Single and paired changes in a nanobody against a bacterial DUF2795 protein

We begin with a 125-residue nanobody whose three binding loops lie against a bacterial DUF2795 domain-containing protein. Every structure and binding effect described here is a computational prediction, not a measurement.

The target: MAELDDKDRKKLDTGQFALPEERKYPIPDESHARNALARVAQHGDEEQQREVREHVHERYPDVGS

The starting design: QVQLVESGGGVVQPGRSLRLSCAASGSISSIRVMGWYRQAPGKQRELVASISVKYGRTNYADSVKGRFTISRDNSKNTMYLQMNSLKPEDTAVYYCYADVVYRRGGRLVSTAEYWGQGTQVTVSS

Co-folded model of the target and the binder:
Amino acid sequence: MAELDDKDRKKLDTGQFALPEERKYPIPDESHARNALARVAQHGDEEQQREVREHVHERYPDVGS
Amino acid sequence: QVQLVESGGGVVQPGRSLRLSCAASGSISSIRVMGWYRQAPGKQRELVASISVKYGRTNYADSVKGRFTISRDNSKNTMYLQMNSLKPEDTAVYYCYADVVYRRGGRLVSTAEYWGQGTQVTVSS
């Protein structure tokens, strides 16, 4: 599972982030979405976790069971 | 199908303030994030500030924290950037942007970014 570097993150539109206002937690595909859920559970506050879960679910309904 | 129109740019002396406005029209209920980028001559466009429409969460570039404040007036679909304590290095064209999501049945179908035309801010001694 490849993690995006800074150059690849700059290519992503704002809407491809689970925290789009912060451009954090890129979710361009399901693999990245699963990684985002794991990382926000480990590093994010409660509000960030709620926002990331919502944005992952609306884009990838089967991710985050 | 979102149109963004900026206003409020101008020429000011260091230490003074400006307030930028960005009026949104069209499919405004689809806007998820609004914000401001800026680009100085010879430099890359950089994020200045953004605000989540649903969550109200704001984000600022380190170079403007404590000096700039982003806000929205929901009744007028207008976003503002209050820029205090302006410095020569704040000189740039400031662009309003919006992240738009299109949904069907609660599921995301697509996203898009929309940009305003830009407004010049010049801070000169």

Numbering runs sequentially along each chain, without an antibody scheme. The target presents a very acidic face. From the binder's CDR1, Arg32 forms a salt bridge with target Glu58, and Val33 rests against target Pro20 and Glu21. In CDR2, Lys54 pairs with target Glu54, and Arg57 with target Glu21, Glu22, Glu47 and Glu51. CDR3 reaches both the helix carrying target Glu58 and the target loop from Asp13 to Gly15. Each variant is made from the best design so far, the incumbent, and compared with it.

We start with p.Asp99Tyr in CDR3, where the aspartate touches target Thr14 and hydrogen-bonds to the backbone of target Gly15. When we examine binding, the predicted result is a gain over the incumbent. The tyrosine lies against both residues, and binder Tyr97 picks up a hydrogen bond to target Thr14, although some other hydrogen bonds to this loop go. Plausibly, a neutral ring covers the loop better than a carboxylate does beside an acidic surface. Tyr99 is carried forward.

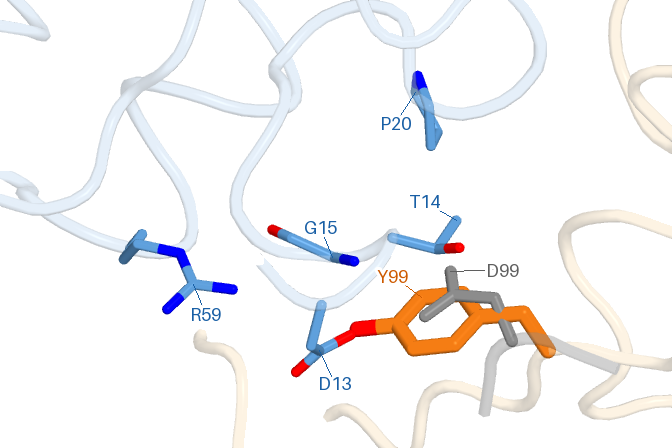
The change p.Asp99Tyr near target Thr14, Gly15 and Pro20, with the old side chain gray, the new one orange and target residues blue. Throughout, dashed lines are the polar contacts of just the one model drawn; the discussion ignores those that don't recur across predictions.

Next is p.Asn59Lys in CDR2, where the asparagine sits against target Glu22. Predicted affinity is greatly diminished versus the incumbent. The variant has no dependable placement on the target, so we cannot read its contacts. Lysine might seem suited to a glutamate, but target Arg23 and Lys24 are also near, and a long, positive side chain may fit poorly here.

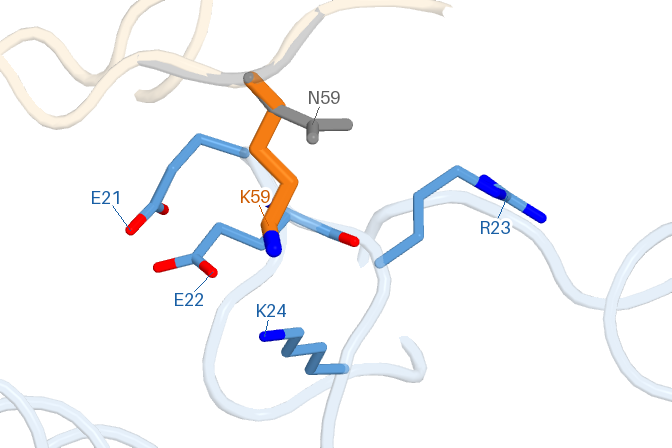
The change p.Asn59Lys, overlaid on the incumbent's pose, with target Glu21, Glu22, Arg23 and Lys24.

Now take p.Leu108Val with p.Thr111Arg, both in CDR3. The leucine lies against target Glu58 and shares a backbone hydrogen bond with it, while the threonine has no lasting contact. Modelled binding trails that of the incumbent. The binder moves, with Val108 meeting target Glu54 and Arg111 bridging to target Glu58, while binder Arg32 loses its own bridge to that glutamate. The new salt bridge may merely replace an old one, though we cannot separate the two changes.

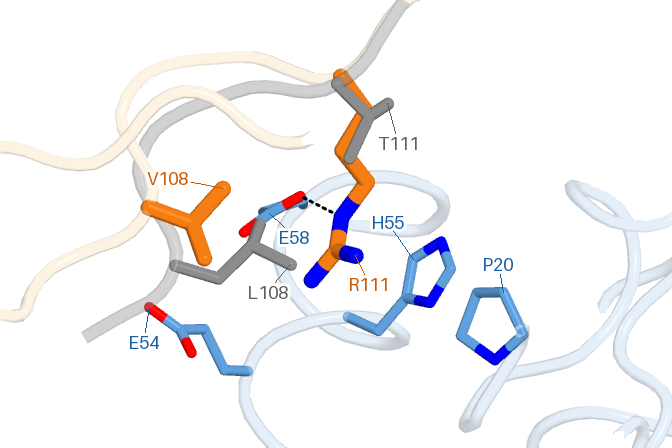
The changes p.Leu108Val and p.Thr111Arg in the new pose, with target Pro20, Glu54, His55 and Glu58.

In p.Val53Ile, a CDR2 valine with no regular target contact grows by one carbon. Its binding is predicted to be weaker than the incumbent's. The isoleucine stays clear of the target too, so the contacts do not explain the loss.

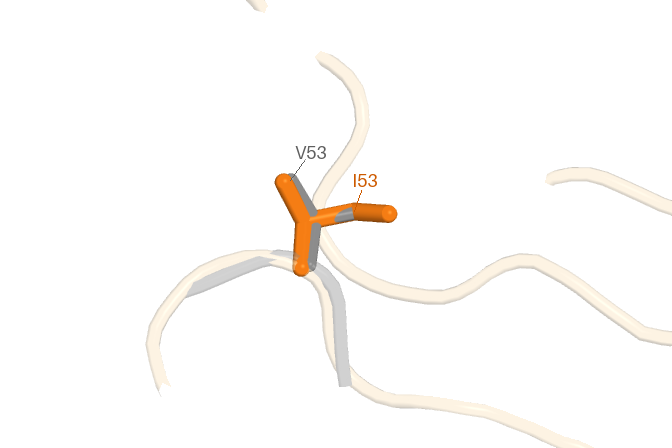
The change p.Val53Ile, with no target residue near enough to draw.

With p.Leu108His we replace only the leucine beside target Glu58. The computed result for binding is a loss relative to the incumbent. No reliable arrangement of the complex emerges. Perhaps a flat, polar ring cannot nestle against the helix as leucine does.

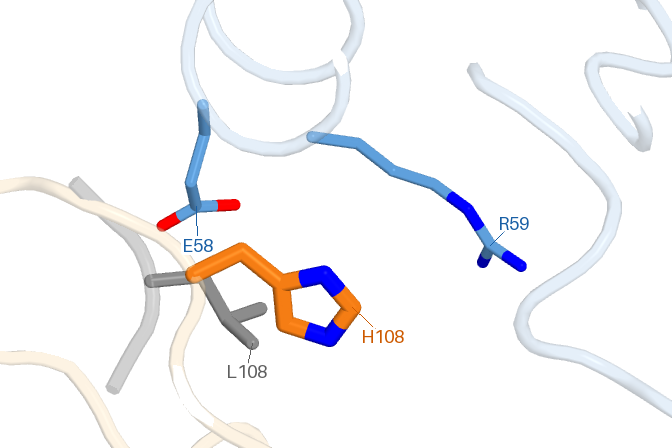
The change p.Leu108His beside target Glu58 and Arg59.

Consider p.Lys54Ser together with p.Val109Pro. The lysine forms a salt bridge with target Glu54, and the CDR3 valine has no consistent contact. Expected affinity falls far below the incumbent's, and the binder's position becomes uncertain. Serine gives up the charge pairing, while proline restricts the backbone right next to binder Leu108. Either could be responsible.

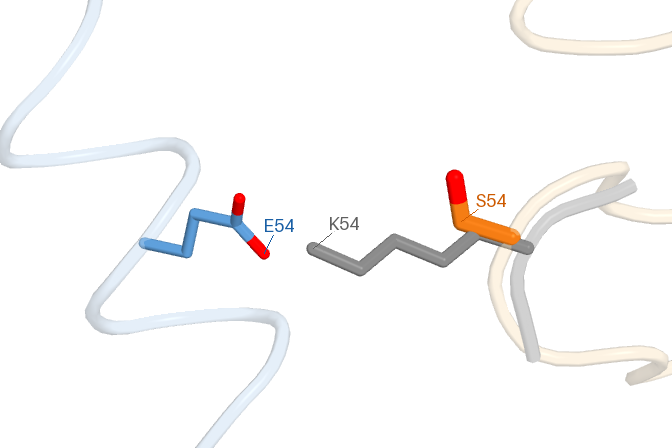
The change p.Lys54Ser beside target Glu54.

The next variant combines p.Leu108Tyr and p.Thr111Ile, replacing the leucine against target Glu58 and the threonine that stays off the target. Predicted binding lags far behind the incumbent's. Again we have no trustworthy picture of the complex. Extra bulk may crowd CDR3 against the helix, but neither change is isolated.

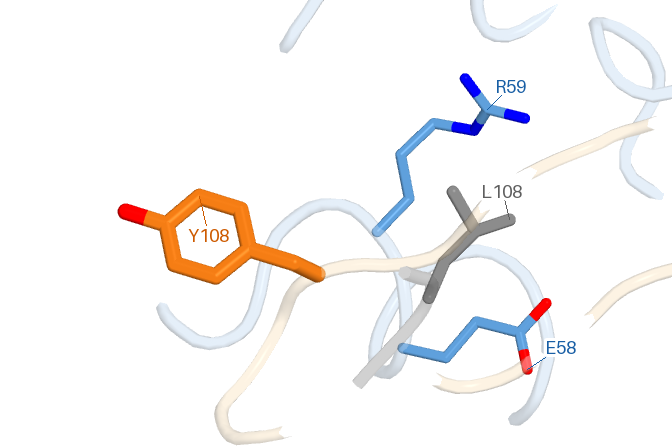
The change p.Leu108Tyr, overlaid on the incumbent's pose, with target Glu58 and Arg59.

Here p.Val53Ile returns alongside p.Lys54Arg, so we alter both the non-contacting valine and the lysine paired with target Glu54. Binding is computed to be weaker than the incumbent's. The binder repositions, Arg54 pairs with target Glu21 instead, Ile53 grazes that same residue, and binder Arg32 leaves target Glu58. Keeping the charge does not keep the partner. Since Ile53 is unfavorable alone, we cannot pin the loss on the arginine.

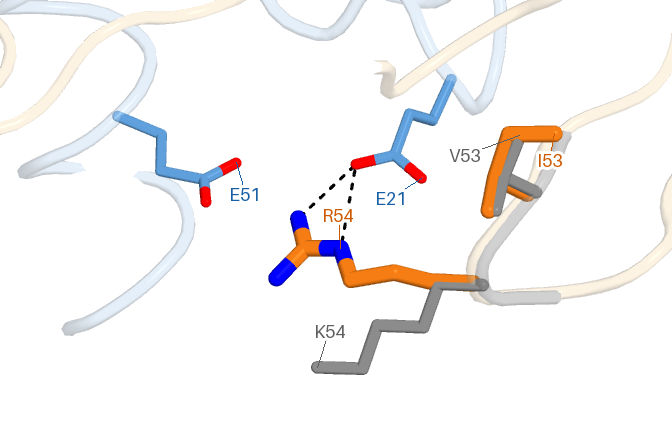
The changes p.Lys54Arg and p.Val53Ile in the new pose, with target Glu21 and Glu51.

We turn to p.Arg32His with p.Ile51Ser. The arginine rests on target Pro20 and His55 and bridges to target Glu58, whereas the isoleucine only brushes target Glu21. The predicted result is a large loss of binding relative to the incumbent, with no well-defined docking. Histidine is shorter and mostly uncharged, so it probably cannot sustain the bridge. The serine might also loosen the base of CDR2.

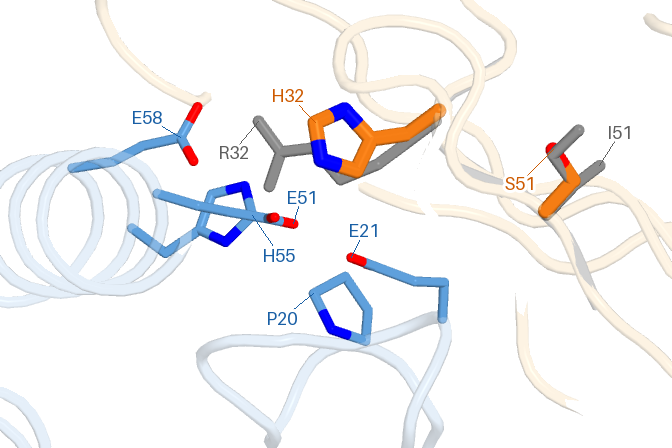
The changes p.Arg32His and p.Ile51Ser, with target Pro20, Glu21, Glu51, His55 and Glu58.

Pairing p.Arg32His with p.Leu108Tyr replaces two residues that both contact target Glu58. Modelled affinity is sharply diminished versus the incumbent, and the complex cannot be placed with any assurance. Disturbing both holds on that helix is a plausible cause, but neither change is tested alone.

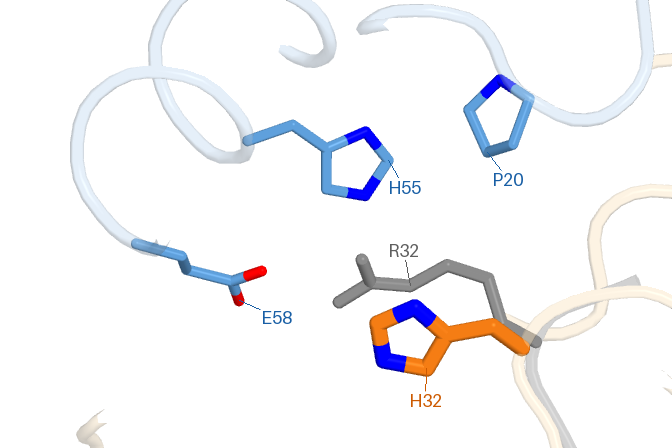
The change p.Arg32His beside target Pro20, His55 and Glu58.

The single change p.Arg32Glu reverses the charge of the side chain that meets target Pro20, His55 and Glu58. Its predicted binding trails the incumbent's. Glu32 keeps no regular contact. Binder Arg103 also loses a salt bridge with target Glu54, and binder Leu108 its backbone bond to target Glu58. This isolates position 32, and suggests that its positive charge helps hold the binder against the acidic helix.

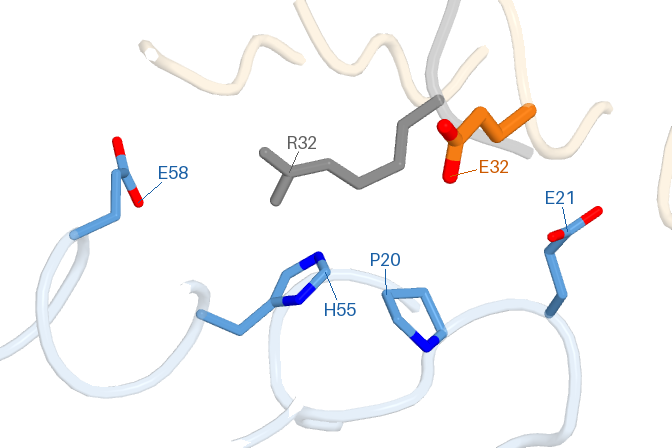
The change p.Arg32Glu, with target Pro20, Glu21, His55 and Glu58.

In p.Tyr55Pro we remove a CDR2 ring that lies along target Glu47 and Glu51 and hydrogen-bonds to target Glu54. Binding is expected to be weaker than the incumbent's. Proline does not engage the target, and the binder resettles, with Arg32 switching from target Glu58 to Glu21 and Glu51. The lost ring contacts or a constrained loop could account for the result.

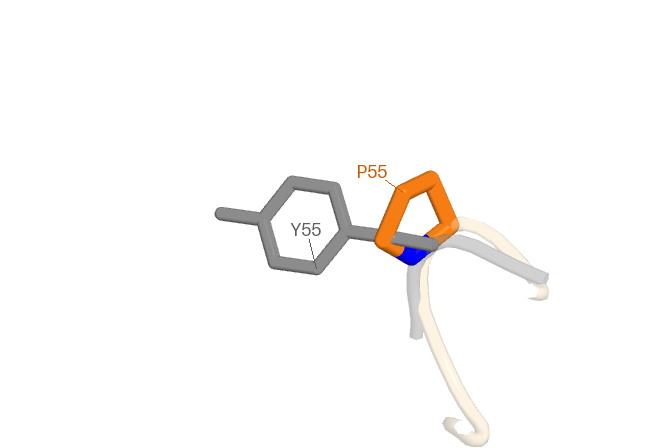
The change p.Tyr55Pro in the new pose, with no target residue close enough to show.

Now we combine p.Tyr97Thr and p.Thr111Ser in CDR3. The tyrosine hydrogen-bonds to target Thr14, and the threonine has no lasting contact. The predicted result is a large gain in binding over the incumbent. Thr97 stays off the target, while Ser111 hydrogen-bonds to target Glu58 through both backbone and side chain. The binder shifts, so that Arg32 bridges to target Glu21 and Glu51 and Val33 reaches target Thr14. Its framework also lies along the target, with Tyr37 bonding to the backbone of target Leu12 and Thr14.

Smaller side chains may permit this seating, but neither change can take the credit alone. Nor is the arginine's switch sufficient, since it also occurs with p.Tyr55Pro. Both changes join Tyr99 in the new incumbent.

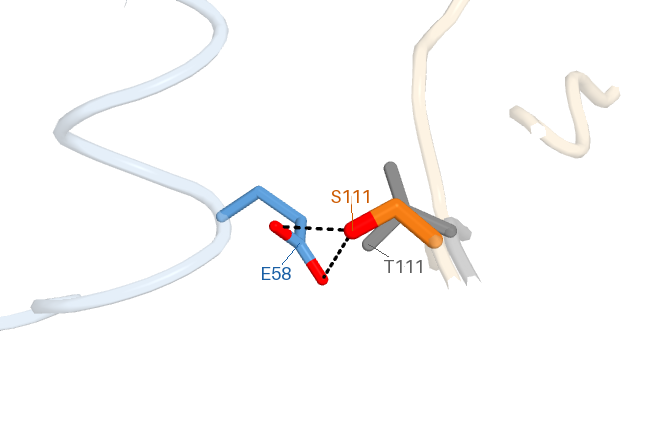
The change p.Thr111Ser in the new pose, beside target Glu58.

On this background we try p.Arg32Asn with p.Asn59His. The arginine now pairs with target Glu21 and Glu51, and the asparagine bonds to the backbone of target Glu21 and touches target Arg23. Predicted affinity is greatly diminished versus the incumbent. Asn32 only skims target Pro20, His59 rests on target Glu22, and the binder moves, pulling Tyr37 away from target Leu12 and Thr14. Lost charge at 32 and added bulk at 59 would both fit the earlier variants, though their shares are unknown.

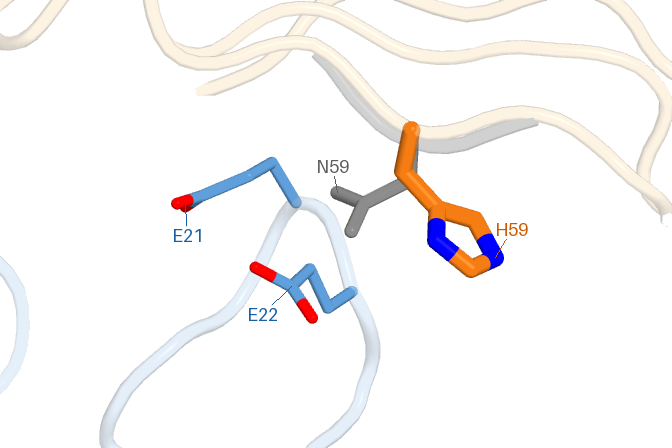
The change p.Asn59His in the new pose, with target Glu21 and Glu22.

With p.Ser110Gly we remove a CDR3 side chain that has only glancing contact with target Glu58. Computed binding resembles the incumbent's. Glycine makes a similarly faint contact, suggesting that this side chain contributes little. The incumbent keeps its serine.

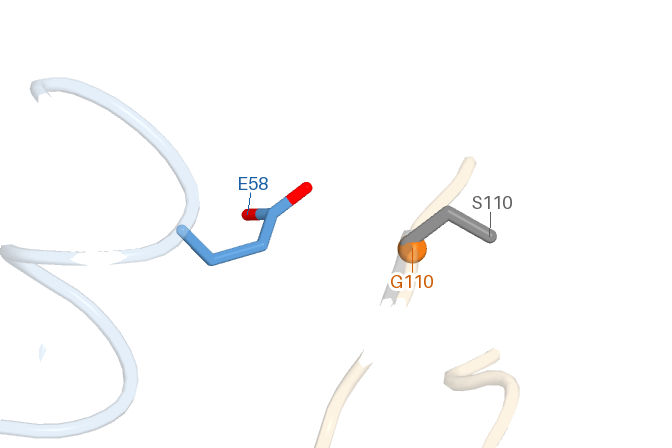
The change p.Ser110Gly near target Glu58.

One position along, p.Ser111Tyr replaces the serine that hydrogen-bonds to target Glu58. Binding is predicted to be far weaker than the incumbent's. The tyrosine lies against target Glu58 and Arg59 and hydrogen-bonds to the arginine, but the bonds to the glutamate are gone. A short hydroxyl close to the backbone seems to suit this spot better than one on a long ring.

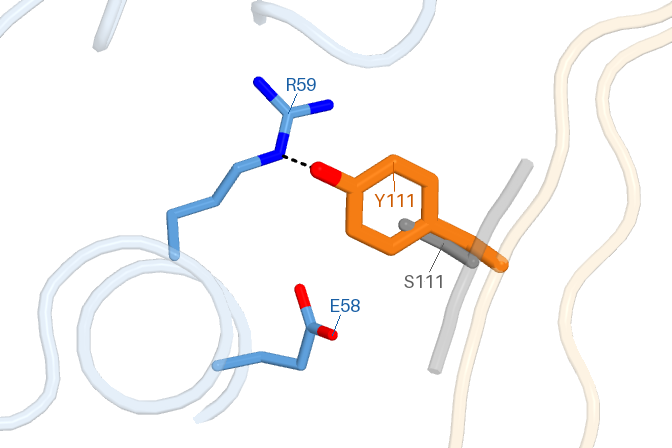
The change p.Ser111Tyr, with target Glu58 and Arg59.

In CDR1, p.Val33Tyr enlarges a residue tucked among target Thr14, Pro20 and Glu21. The modelled result is a large loss of binding relative to the incumbent. No convincing placement is found. The likeliest reading is that the ring overfills a space that valine fits.

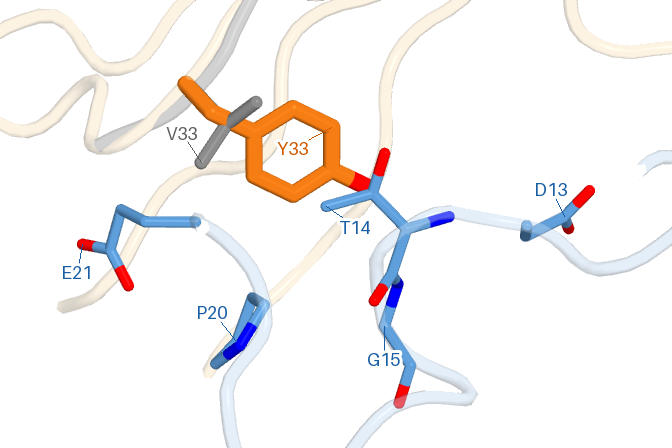
The change p.Val33Tyr, overlaid on the incumbent's pose, with target Asp13, Thr14, Gly15, Pro20 and Glu21.

In p.Leu108Thr we shorten the leucine that now spans target Glu54, His55 and Glu58. Expected affinity is diminished versus the incumbent. Threonine still touches target Glu58, and its backbone bonds to target Glu54, but the contact with target His55 goes. Taken with the valine, histidine and tyrosine variants, this suggests that the site prefers leucine's nonpolar reach and shape.

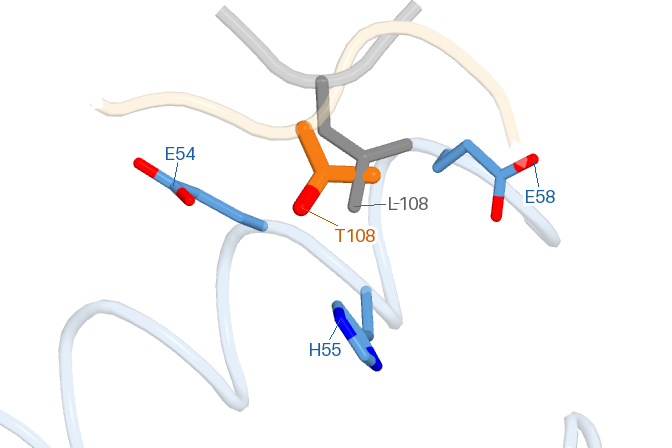
The change p.Leu108Thr, with target Glu54, His55 and Glu58.

The best design overall therefore carries p.Tyr97Thr, p.Asp99Tyr and p.Thr111Ser. It is predicted to bind far better than the starting design, and its interface is modelled with confidence.

Its sequence: QVQLVESGGGVVQPGRSLRLSCAASGSISSIRVMGWYRQAPGKQRELVASISVKYGRTNYADSVKGRFTISRDNSKNTMYLQMNSLKPEDTAVYYCTAYVVYRRGGRLVSSAEYWGQGTQVTVSS

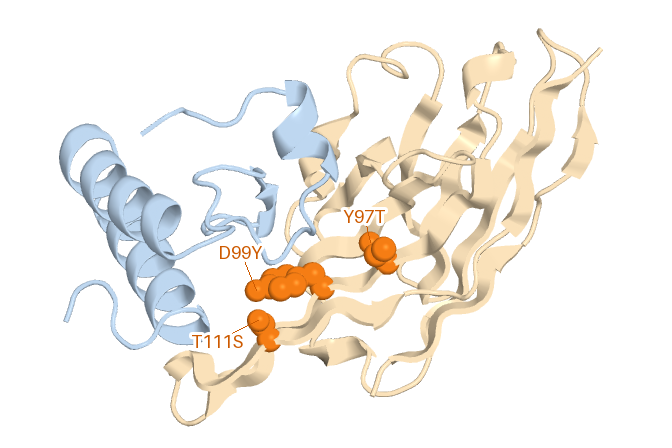
The whole final complex, with the target pale blue, the binder pale orange and the side chains that differ from the start as orange spheres.

So what does this target want? The predictions favor positive side chains that reach its glutamates, with binder Arg32 at target Glu21 and Glu51, and binder Arg103 at target Glu54. They favor a compact Val33 and an aromatic Tyr99 on the binder, covering target Thr14 and Pro20. At target Glu58 they favor the binder's nonpolar Leu108 and small, hydrogen-bonding Ser111, the latter arriving together with a smaller residue at 97. Binder Asn59 is best left to bond to the backbone of target Glu21.

The binder's framework shares the modelled interface, though no variant tests it. Tyr37 holds the target loop, Arg45 pairs with target Asp13, and Gln44, Glu46 and Leu47 meet target Lys10 and Lys11.

In the binder, the predictions argue against bulky rings at 33, 108 and 111, shorter side chains at 108, an acid at 32, lysine at 59, isoleucine at 53 and proline at 55. Even on so acidic a target, they favor positive charge only where its position and the surrounding shape fit.